Researcher: An arginine on a helix, with isoleucines and a leucine in the turns that follow, marks this site on a HicA family addiction module toxin from Phyllobacteriaceae. The binder is an antibody Fv with heavy (HC) and light (LC) chains, each numbered sequentially.

Target: MPLIETNTRKIIIRLLRDGWVSFGGGKHDKYEHPERPEVMIIVPRHREQSPGVARSIARLAAWI

Starting design: VH: EVKLQQSGAELVKPGASVKLSCTASGFTFTRYYMHWVKQRPGQGLEWIGRIDAGDGDTKYDPKFQGKATITVDMYSNIAYLRLTSLTSEDTAVYYCGRERHLHGMDLWGAGTTVTVSS VL: DIELTQSPSSVPVTLGESVSISCRSSTSLVDEHGLDALYWFLQRPGQSPQLLIYYVEIRASGVSDRFSGSGSGTDFTLRISRVEAGDFGVYYCLQGLDGIDTFGSGTKLEIK

Computed backbone of the complex, before any changes:
Amino acid sequence: MPLIETNTRKIIIRLLRDGWVSFGGGKHDKYEHPERPEVMIIVPRHREQSPGVARSIARLAAWI
Amino acid sequence: EVKLQQSGAELVKPGASVKLSCTASGFTFTRYYMHWVKQRPGQGLEWIGRIDAGDGDTKYDPKFQGKATITVDMYSNIAYLRLTSLTSEDTAVYYCGRERHLHGMDLWGAGTTVTVSS
Amino acid sequence: DIELTQSPSSVPVTLGESVSISCRSSTSLVDEHGLDALYWFLQRPGQSPQLLIYYVEIRASGVSDRFSGSGSGTDFTLRISRVEAGDFGVYYCLQGLDGIDTFGSGTKLEIK
Repeated sequence: MPLIETNTRKIIIRLLRDGWVSFGGGKHDKYEHPERPEVMIIVPRHREQSPGVARSIARLAAWI
Repeated sequence: EVKLQQSGAELVKPGASVKLSCTASGFTFTRYYMHWVKQRPGQGLEWIGRIDAGDGDTKYDPKFQGKATITVDMYSNIAYLRLTSLTSEDTAVYYCGRERHLHGMDLWGAGTTVTVSS
Repeated sequence: DIELTQSPSSVPVTLGESVSISCRSSTSLVDEHGLDALYWFLQRPGQSPQLLIYYVEIRASGVSDRFSGSGSGTDFTLRISRVEAGDFGVYYCLQGLDGIDTFGSGTKLEIK
């Protein structure tokens, strides 16, 4: 299995660089992308993500 | 064309009120925060506050509470800044800026000069 | 109340050289996801501010890769490599934690 980034800060920084936009007031846990309107990525409020969650985010973001 | 057009310069007397406008075009206004920023002559930038153009929620720097009121007209895509009880300390350039949530103020108006003269 | 102190207050620079600008926060800017809500702007003489960097290290669209940001917690740095004539002006950091923003004191970059 490929190595998947699990550090939440690094995950979110990469999402932002790819053009994902957080939505909802002061909440930073939901992300949408203008070019992929049917995809929503949820990033749980943890400093480190479980491998399963990290893989789900990577798959939705098209990193894998 | 994506732009923010700010209203013209204001010369006003102490104790008066003024309402500045910032007209948005070329983007979906209701998806952005609209910010207001003050800059006195020769001084740095001071954040006044912002409004969520989609739901009208506002936040202000505490030092502008009671001085500044930020509103929007979603039909016309205009953000407003109202300043009350003007003093010489309010003489400044006032900028509007848009922000897509978390992405910073990536578009700014040219600024509106307000001069409060005795 | 979060205070941002920038240093130096001004710095003369020769074209083609590199420079670093510091922003220090009175309190940690780290949010619940581990992100630091720190932004950088440039205001050229007679112009509106321009966003350079958001969330410490992400360049805004159209911003040259000569600009880079770094830091975490309370200490942040903007680095400008190979300074060009268009880079002169006043640089501001801004914190955006909890939706109430604060600008730093400013750093003037001027030709030596």

Modeller: All the structures and outcomes here come from model predictions, not experiments. Initially the LC covers the target's helix, from Thr8 to Arg17, while the HC meets the strands carrying target Val21, Ser22 and Glu32.

Researcher: What does glycine in place of LC Tyr55, in CDR-L2, do?

Modeller: It is predicted to be damaging. The tyrosine rests against target Leu16, and without it the complex has no reliable pose. Glycine probably leaves that hydrophobic patch uncovered and may loosen the loop.

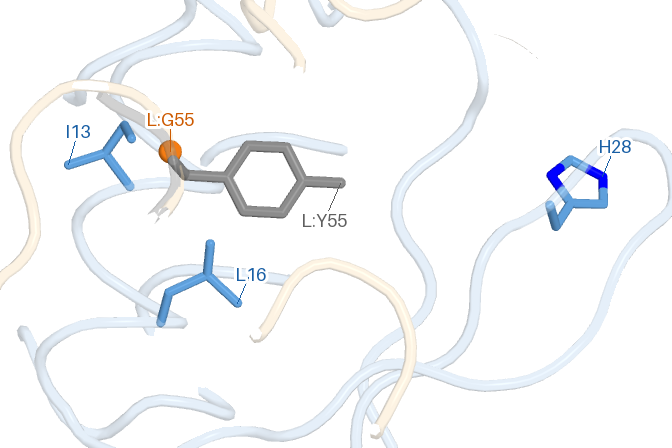
Glycine in place of LC Tyr55 near target Ile13, Leu16 and His28, with the old side chain gray, the new orange and target residues blue. Here and below, any dashes link polar atoms that lie close in one sampled model; some don't hold up in repeat predictions, and the text doesn't count them.

Researcher: And asparagine in place of LC Gly34, in CDR-L1, with phenylalanine in place of framework LC Tyr54?

Modeller: The pair is predicted to be tolerated, without gain. Gly34 grazes target Arg9 and Arg47, the asparagine only Arg9. Either ring at 54 just brushes target Leu16, so the hydroxyl seems dispensable. LC His33 loses contact with target Thr8.

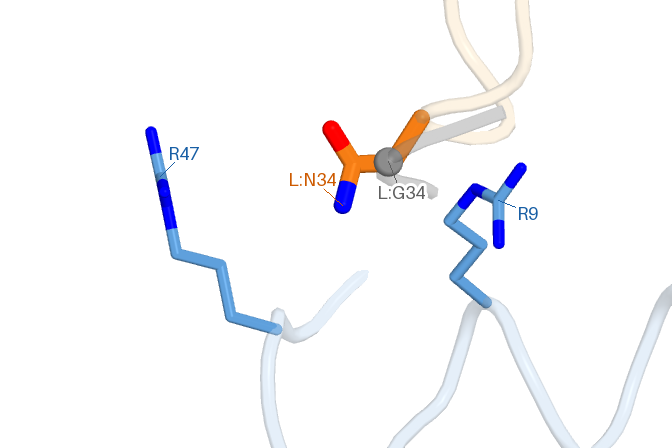
Asparagine in place of LC Gly34, with target Arg9 and Arg47.

Researcher: What about glutamate in place of LC Asp31, in CDR-L1?

Modeller: The score is essentially unchanged. A faint contact with target His28 gives way to one with Arg47. The longer acid forms no salt bridge, so the starting sequence remains the best design so far.

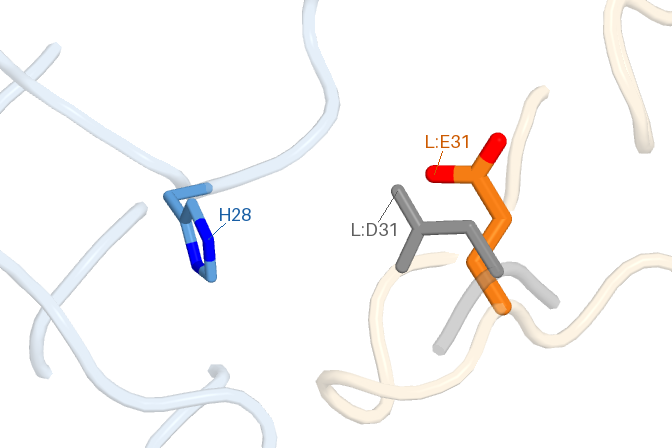
Glutamate in place of LC Asp31, with target His28.

Researcher: In CDR-H3, how does phenylalanine in place of HC Arg100 fare with asparagine in place of HC Leu102?

Modeller: This variant is inferior by the score. Arg100 lies against target Val21 and pairs with Glu32, while Leu102 meets target Ser22 and His28. The variant cannot be placed with confidence. A rigid ring may fit poorly, or a polar amide may replace leucine badly; the effects can't be separated.

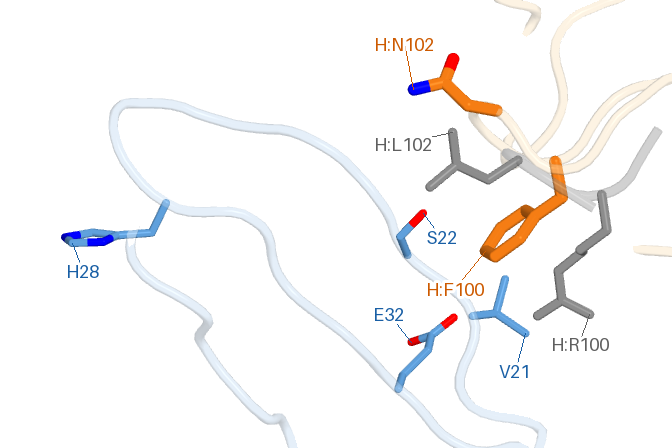
Phenylalanine in place of HC Arg100 and asparagine in place of HC Leu102, with target Val21, Ser22, His28 and Glu32.

Researcher: Take serine in place of LC Gly34, with aspartate in place of LC Glu57, in CDR-L2.

Modeller: Together they are predicted to be damaging, and the pose becomes uncertain. Gly34 only skims the target, whereas Glu57 forms salt bridges with target Arg9 and Arg17. Aspartate keeps the charge but may be too short to span them, though the serine could also contribute.

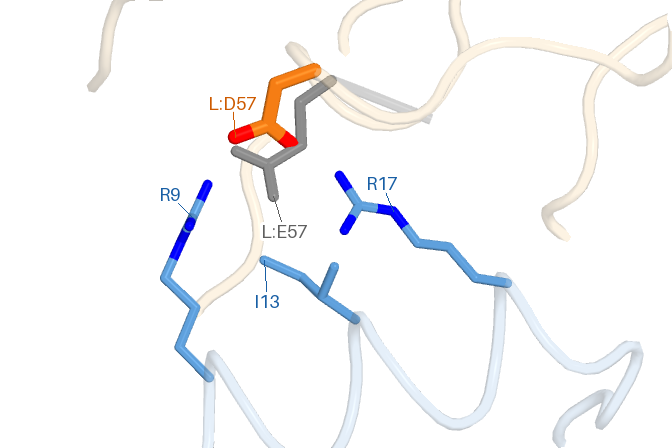
Aspartate in place of LC Glu57, with target Arg9, Ile13 and Arg17.

Researcher: Does glycine in place of LC Glu32, in CDR-L1, matter?

Modeller: It is predicted to be tolerated, and is not kept. The glutamate only brushes target Arg45 and Arg47, and glycine stays marginally in touch with those and His46. An acid that is merely near arginines apparently adds little.

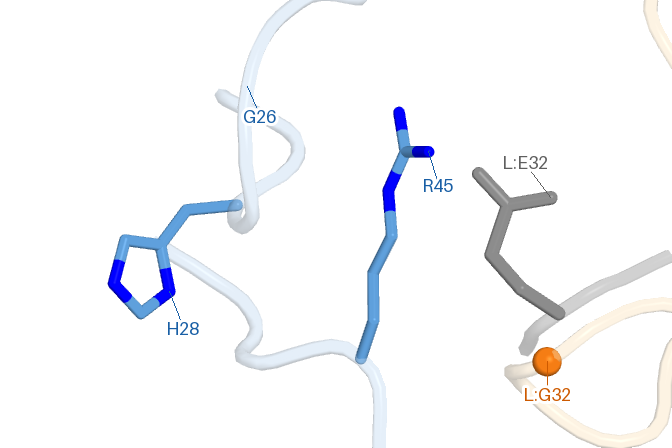
Glycine in place of LC Glu32, with target Gly26, His28 and Arg45.

Researcher: How about isoleucine in place of HC His103, in CDR-H3, and tyrosine in place of LC His33, in CDR-L1?

Modeller: By the score, the variant is inferior. His103 contacts target Leu16 and Val21 and hydrogen-bonds to the Trp20 backbone. His33 sits among target Thr8, Ile12, His28 and Arg45. No dependable pose emerges afterwards. Branched isoleucine or the larger tyrosine might crowd its surroundings, but neither is isolated.

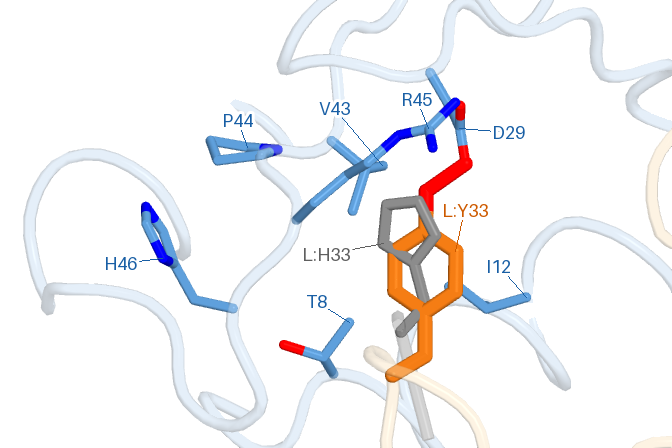
Tyrosine in place of LC His33, with target residues including Thr8, Ile12, Asp29 and Arg45.

Researcher: And methionine in place of LC Glu57?

Modeller: That substitution is predicted to be damaging. Methionine has length but no charge to pair with target Arg9 and Arg17, and the model cannot settle on a placement. Together with the aspartate variant, this suggests the position needs both charge and reach.

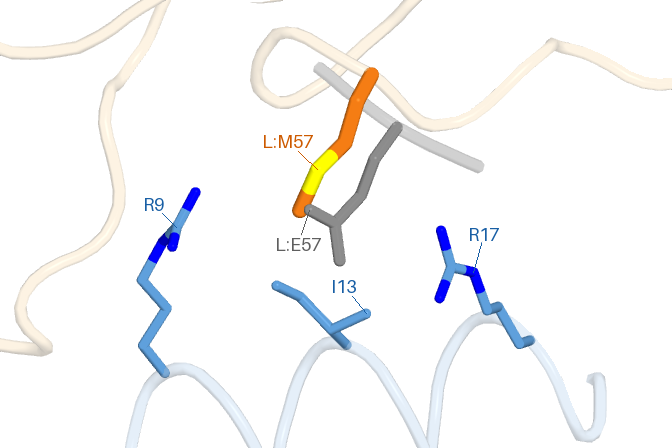
Methionine in place of LC Glu57, with target Arg9, Ile13 and Arg17.

Researcher: What comes of isoleucine in place of LC Leu35, in CDR-L1, plus leucine in place of LC Tyr55?

Modeller: The variant is about level with the best design so far, still the starting one. Position 35 keeps target Arg9 and Ile12 but loses Ile13, and Leu55 only grazes target Leu16. LC Glu57 loses its salt bridge to target Arg17 and LC Ile58 leaves Leu16, while LC His33 gains a hydrogen bond to the target's Pro44 backbone. Given the glycine result, position 55 seems to need hydrophobic bulk, though not necessarily a ring.

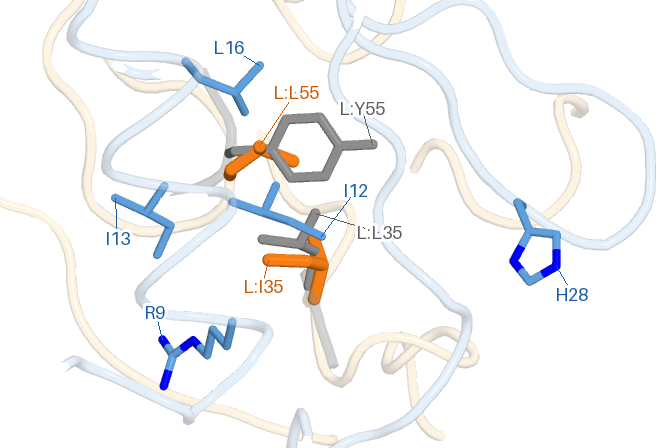
Isoleucine in place of LC Leu35 and leucine in place of LC Tyr55, with target Arg9, Ile12, Ile13, Leu16 and His28.

Researcher: What of glutamine in place of HC His101, in CDR-H3?

Modeller: It is predicted to be tolerated, with no advantage. Histidine leans on target Ser22 and glutamine on Gly26, apparently an even trade between polar side chains.

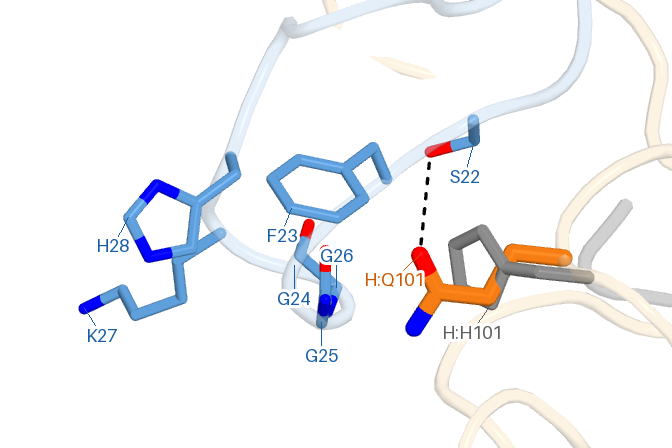
Glutamine in place of HC His101, with target Ser22 through His28.

Researcher: Consider arginine in place of LC His33, with alanine in place of LC Val56, in CDR-L2.

Modeller: This variant is superior by the score and becomes the best design so far. Arginine keeps the contacts with target Ile12 and Arg45, gives up Thr8 and His28, and gains a salt bridge with Asp29 and a backbone-to-backbone hydrogen bond with Arg9. Elsewhere, LC Asp31 gains a backbone hydrogen bond to target Arg47, HC His101 shifts from target Ser22 to Phe23, and HC His103 meets Ser22. The salt bridge plausibly outweighs repulsion from nearby Arg45. Position 56 makes no steady contact either way, but an indirect effect remains possible.

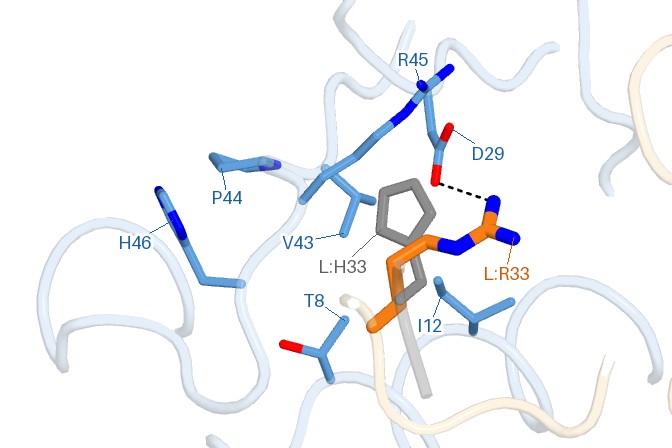
Arginine in place of LC His33, with target residues including Ile12, Asp29 and Arg45.

Researcher: What happens with tryptophan in place of both HC Asp52, in CDR-H2, and LC Asp31?

Modeller: The variant is far inferior by the score, with no trustworthy pose. Asp52 has no steady target contact, while Asp31 makes that backbone bond to target Arg47. Large rings may clash or reshape the loops, and either could be responsible.

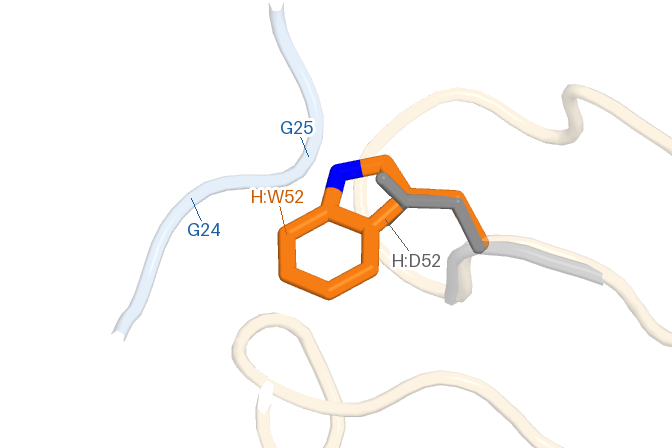
Tryptophan in place of HC Asp52, laid onto the earlier design's pose, with target Gly24 and Gly25.

Researcher: And arginine in place of HC Glu99, in CDR-H3, with tryptophan in place of LC Gly34?

Modeller: The combination is predicted to be advantageous, and both substitutions are carried forward. Where glycine skimmed target Arg9 and Arg47, tryptophan lies against Thr8, Arg45, His46 and Arg47. A broad ring suits arginine and histidine neighbours, and may offer a surface that asparagine and serine cannot. Position 99 has no steady contact before or after, yet CDR-H3 contacts shift: His101 and Leu102 settle against target Ser22, while Arg100 loses a hydrogen bond to that serine's backbone and its salt bridge with target Glu32. Credit therefore belongs to the pair.

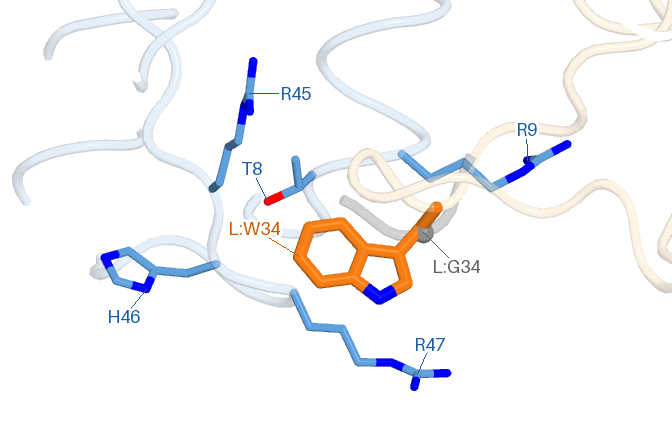
Tryptophan in place of LC Gly34, with target Thr8, Arg9, Arg45, His46 and Arg47.

Researcher: How does isoleucine in place of HC Arg100 fare?

Modeller: It is superior by the score, giving a new best design so far. The arginine, now without its salt bridge, rests on target Val21; isoleucine only brushes Val21 and Ser22. HC His101 loses a hydrogen bond to target Ser22, and HC His103 loses its hold on target Leu16 and the Trp20 backbone. These contacts don't explain the gain. Shedding an unpaired charge beside the new HC Arg99 may help.

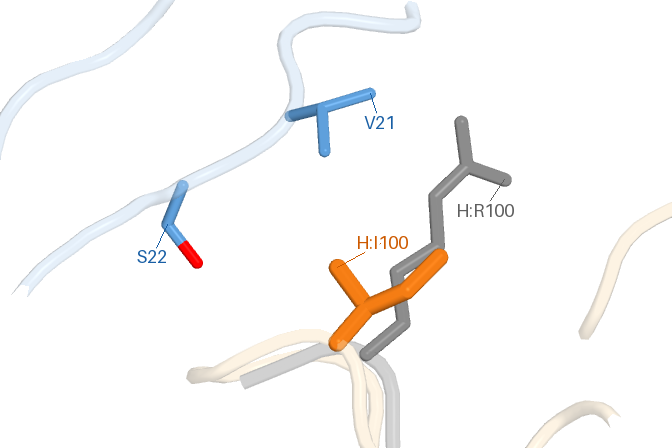
Isoleucine in place of HC Arg100, with target Val21 and Ser22.

Researcher: And glycine in place of HC His103?

Modeller: This substitution is predicted to be advantageous and is kept. The histidine by now only grazes target Leu16, Trp20, Val21 and Ser22, and glycine makes no steady contact. HC Ile100 closes onto target Val21, and LC Glu57 adds a backbone hydrogen bond to target Arg17. Contacts lapse between HC Tyr32 and target Phe23, LC Glu32 and target Arg45, and LC Tyr54 and target Leu16. Glycine may give the loop room to settle that isoleucine at 103 would not.

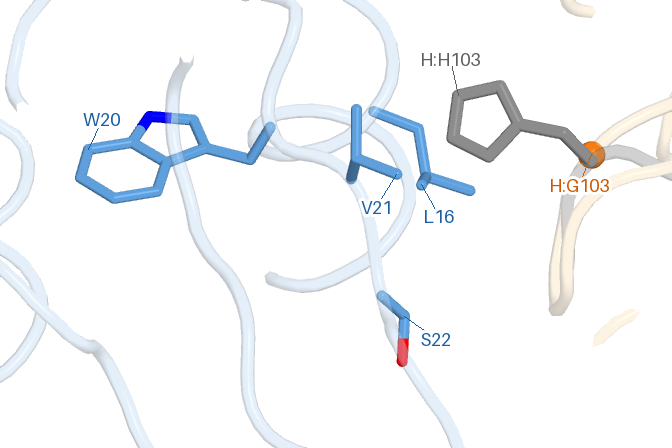
Glycine in place of HC His103, with target Leu16, Trp20, Val21 and Ser22.

Researcher: Which design is best overall?

Modeller: That last variant, which is far superior to the start by the score and has a confidently predicted interface. It carries HC Arg99, Ile100 and Gly103, and LC Arg33, Trp34 and Ala56.

Final design: VH: EVKLQQSGAELVKPGASVKLSCTASGFTFTRYYMHWVKQRPGQGLEWIGRIDAGDGDTKYDPKFQGKATITVDMYSNIAYLRLTSLTSEDTAVYYCGRRIHLGGMDLWGAGTTVTVSS VL: DIELTQSPSSVPVTLGESVSISCRSSTSLVDERWLDALYWFLQRPGQSPQLLIYYAEIRASGVSDRFSGSGSGTDFTLRISRVEAGDFGVYYCLQGLDGIDTFGSGTKLEIK

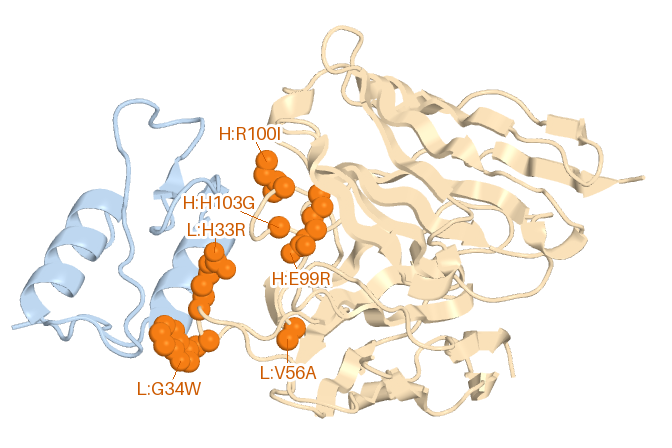
The whole final complex, with the target pale blue, the binder pale orange and side chains that differ from the start as orange spheres.

Researcher: So what does this target want from a binder?

Modeller: Along the helix, the predictions favor glutamate at LC 57 between target Arg9 and Arg17, with hydrophobic LC Leu35, Tyr55 and Ile58 covering target Ile12, Ile13 and Leu16. Nearby, they favor arginine at LC 33 reaching target Asp29 and a broad aromatic ring at LC 34 against target Arg45 through Arg47, though each arrives with a partner substitution.

On the strands, they favor HC Arg31 paired with target Glu32, isoleucine at HC 100 against target Val21 and Phe23, HC His101 and Leu102 along target Ser22, and glycine at HC 103.

They disfavor removing the charge at LC 57 or the side chain at LC 55. On evidence from paired substitutions only, they also argue against a shorter acid at LC 57, phenylalanine at HC 100 with asparagine at HC 102, isoleucine at HC 103 with tyrosine at LC 33, and especially tryptophans at HC 52 and LC 31 together.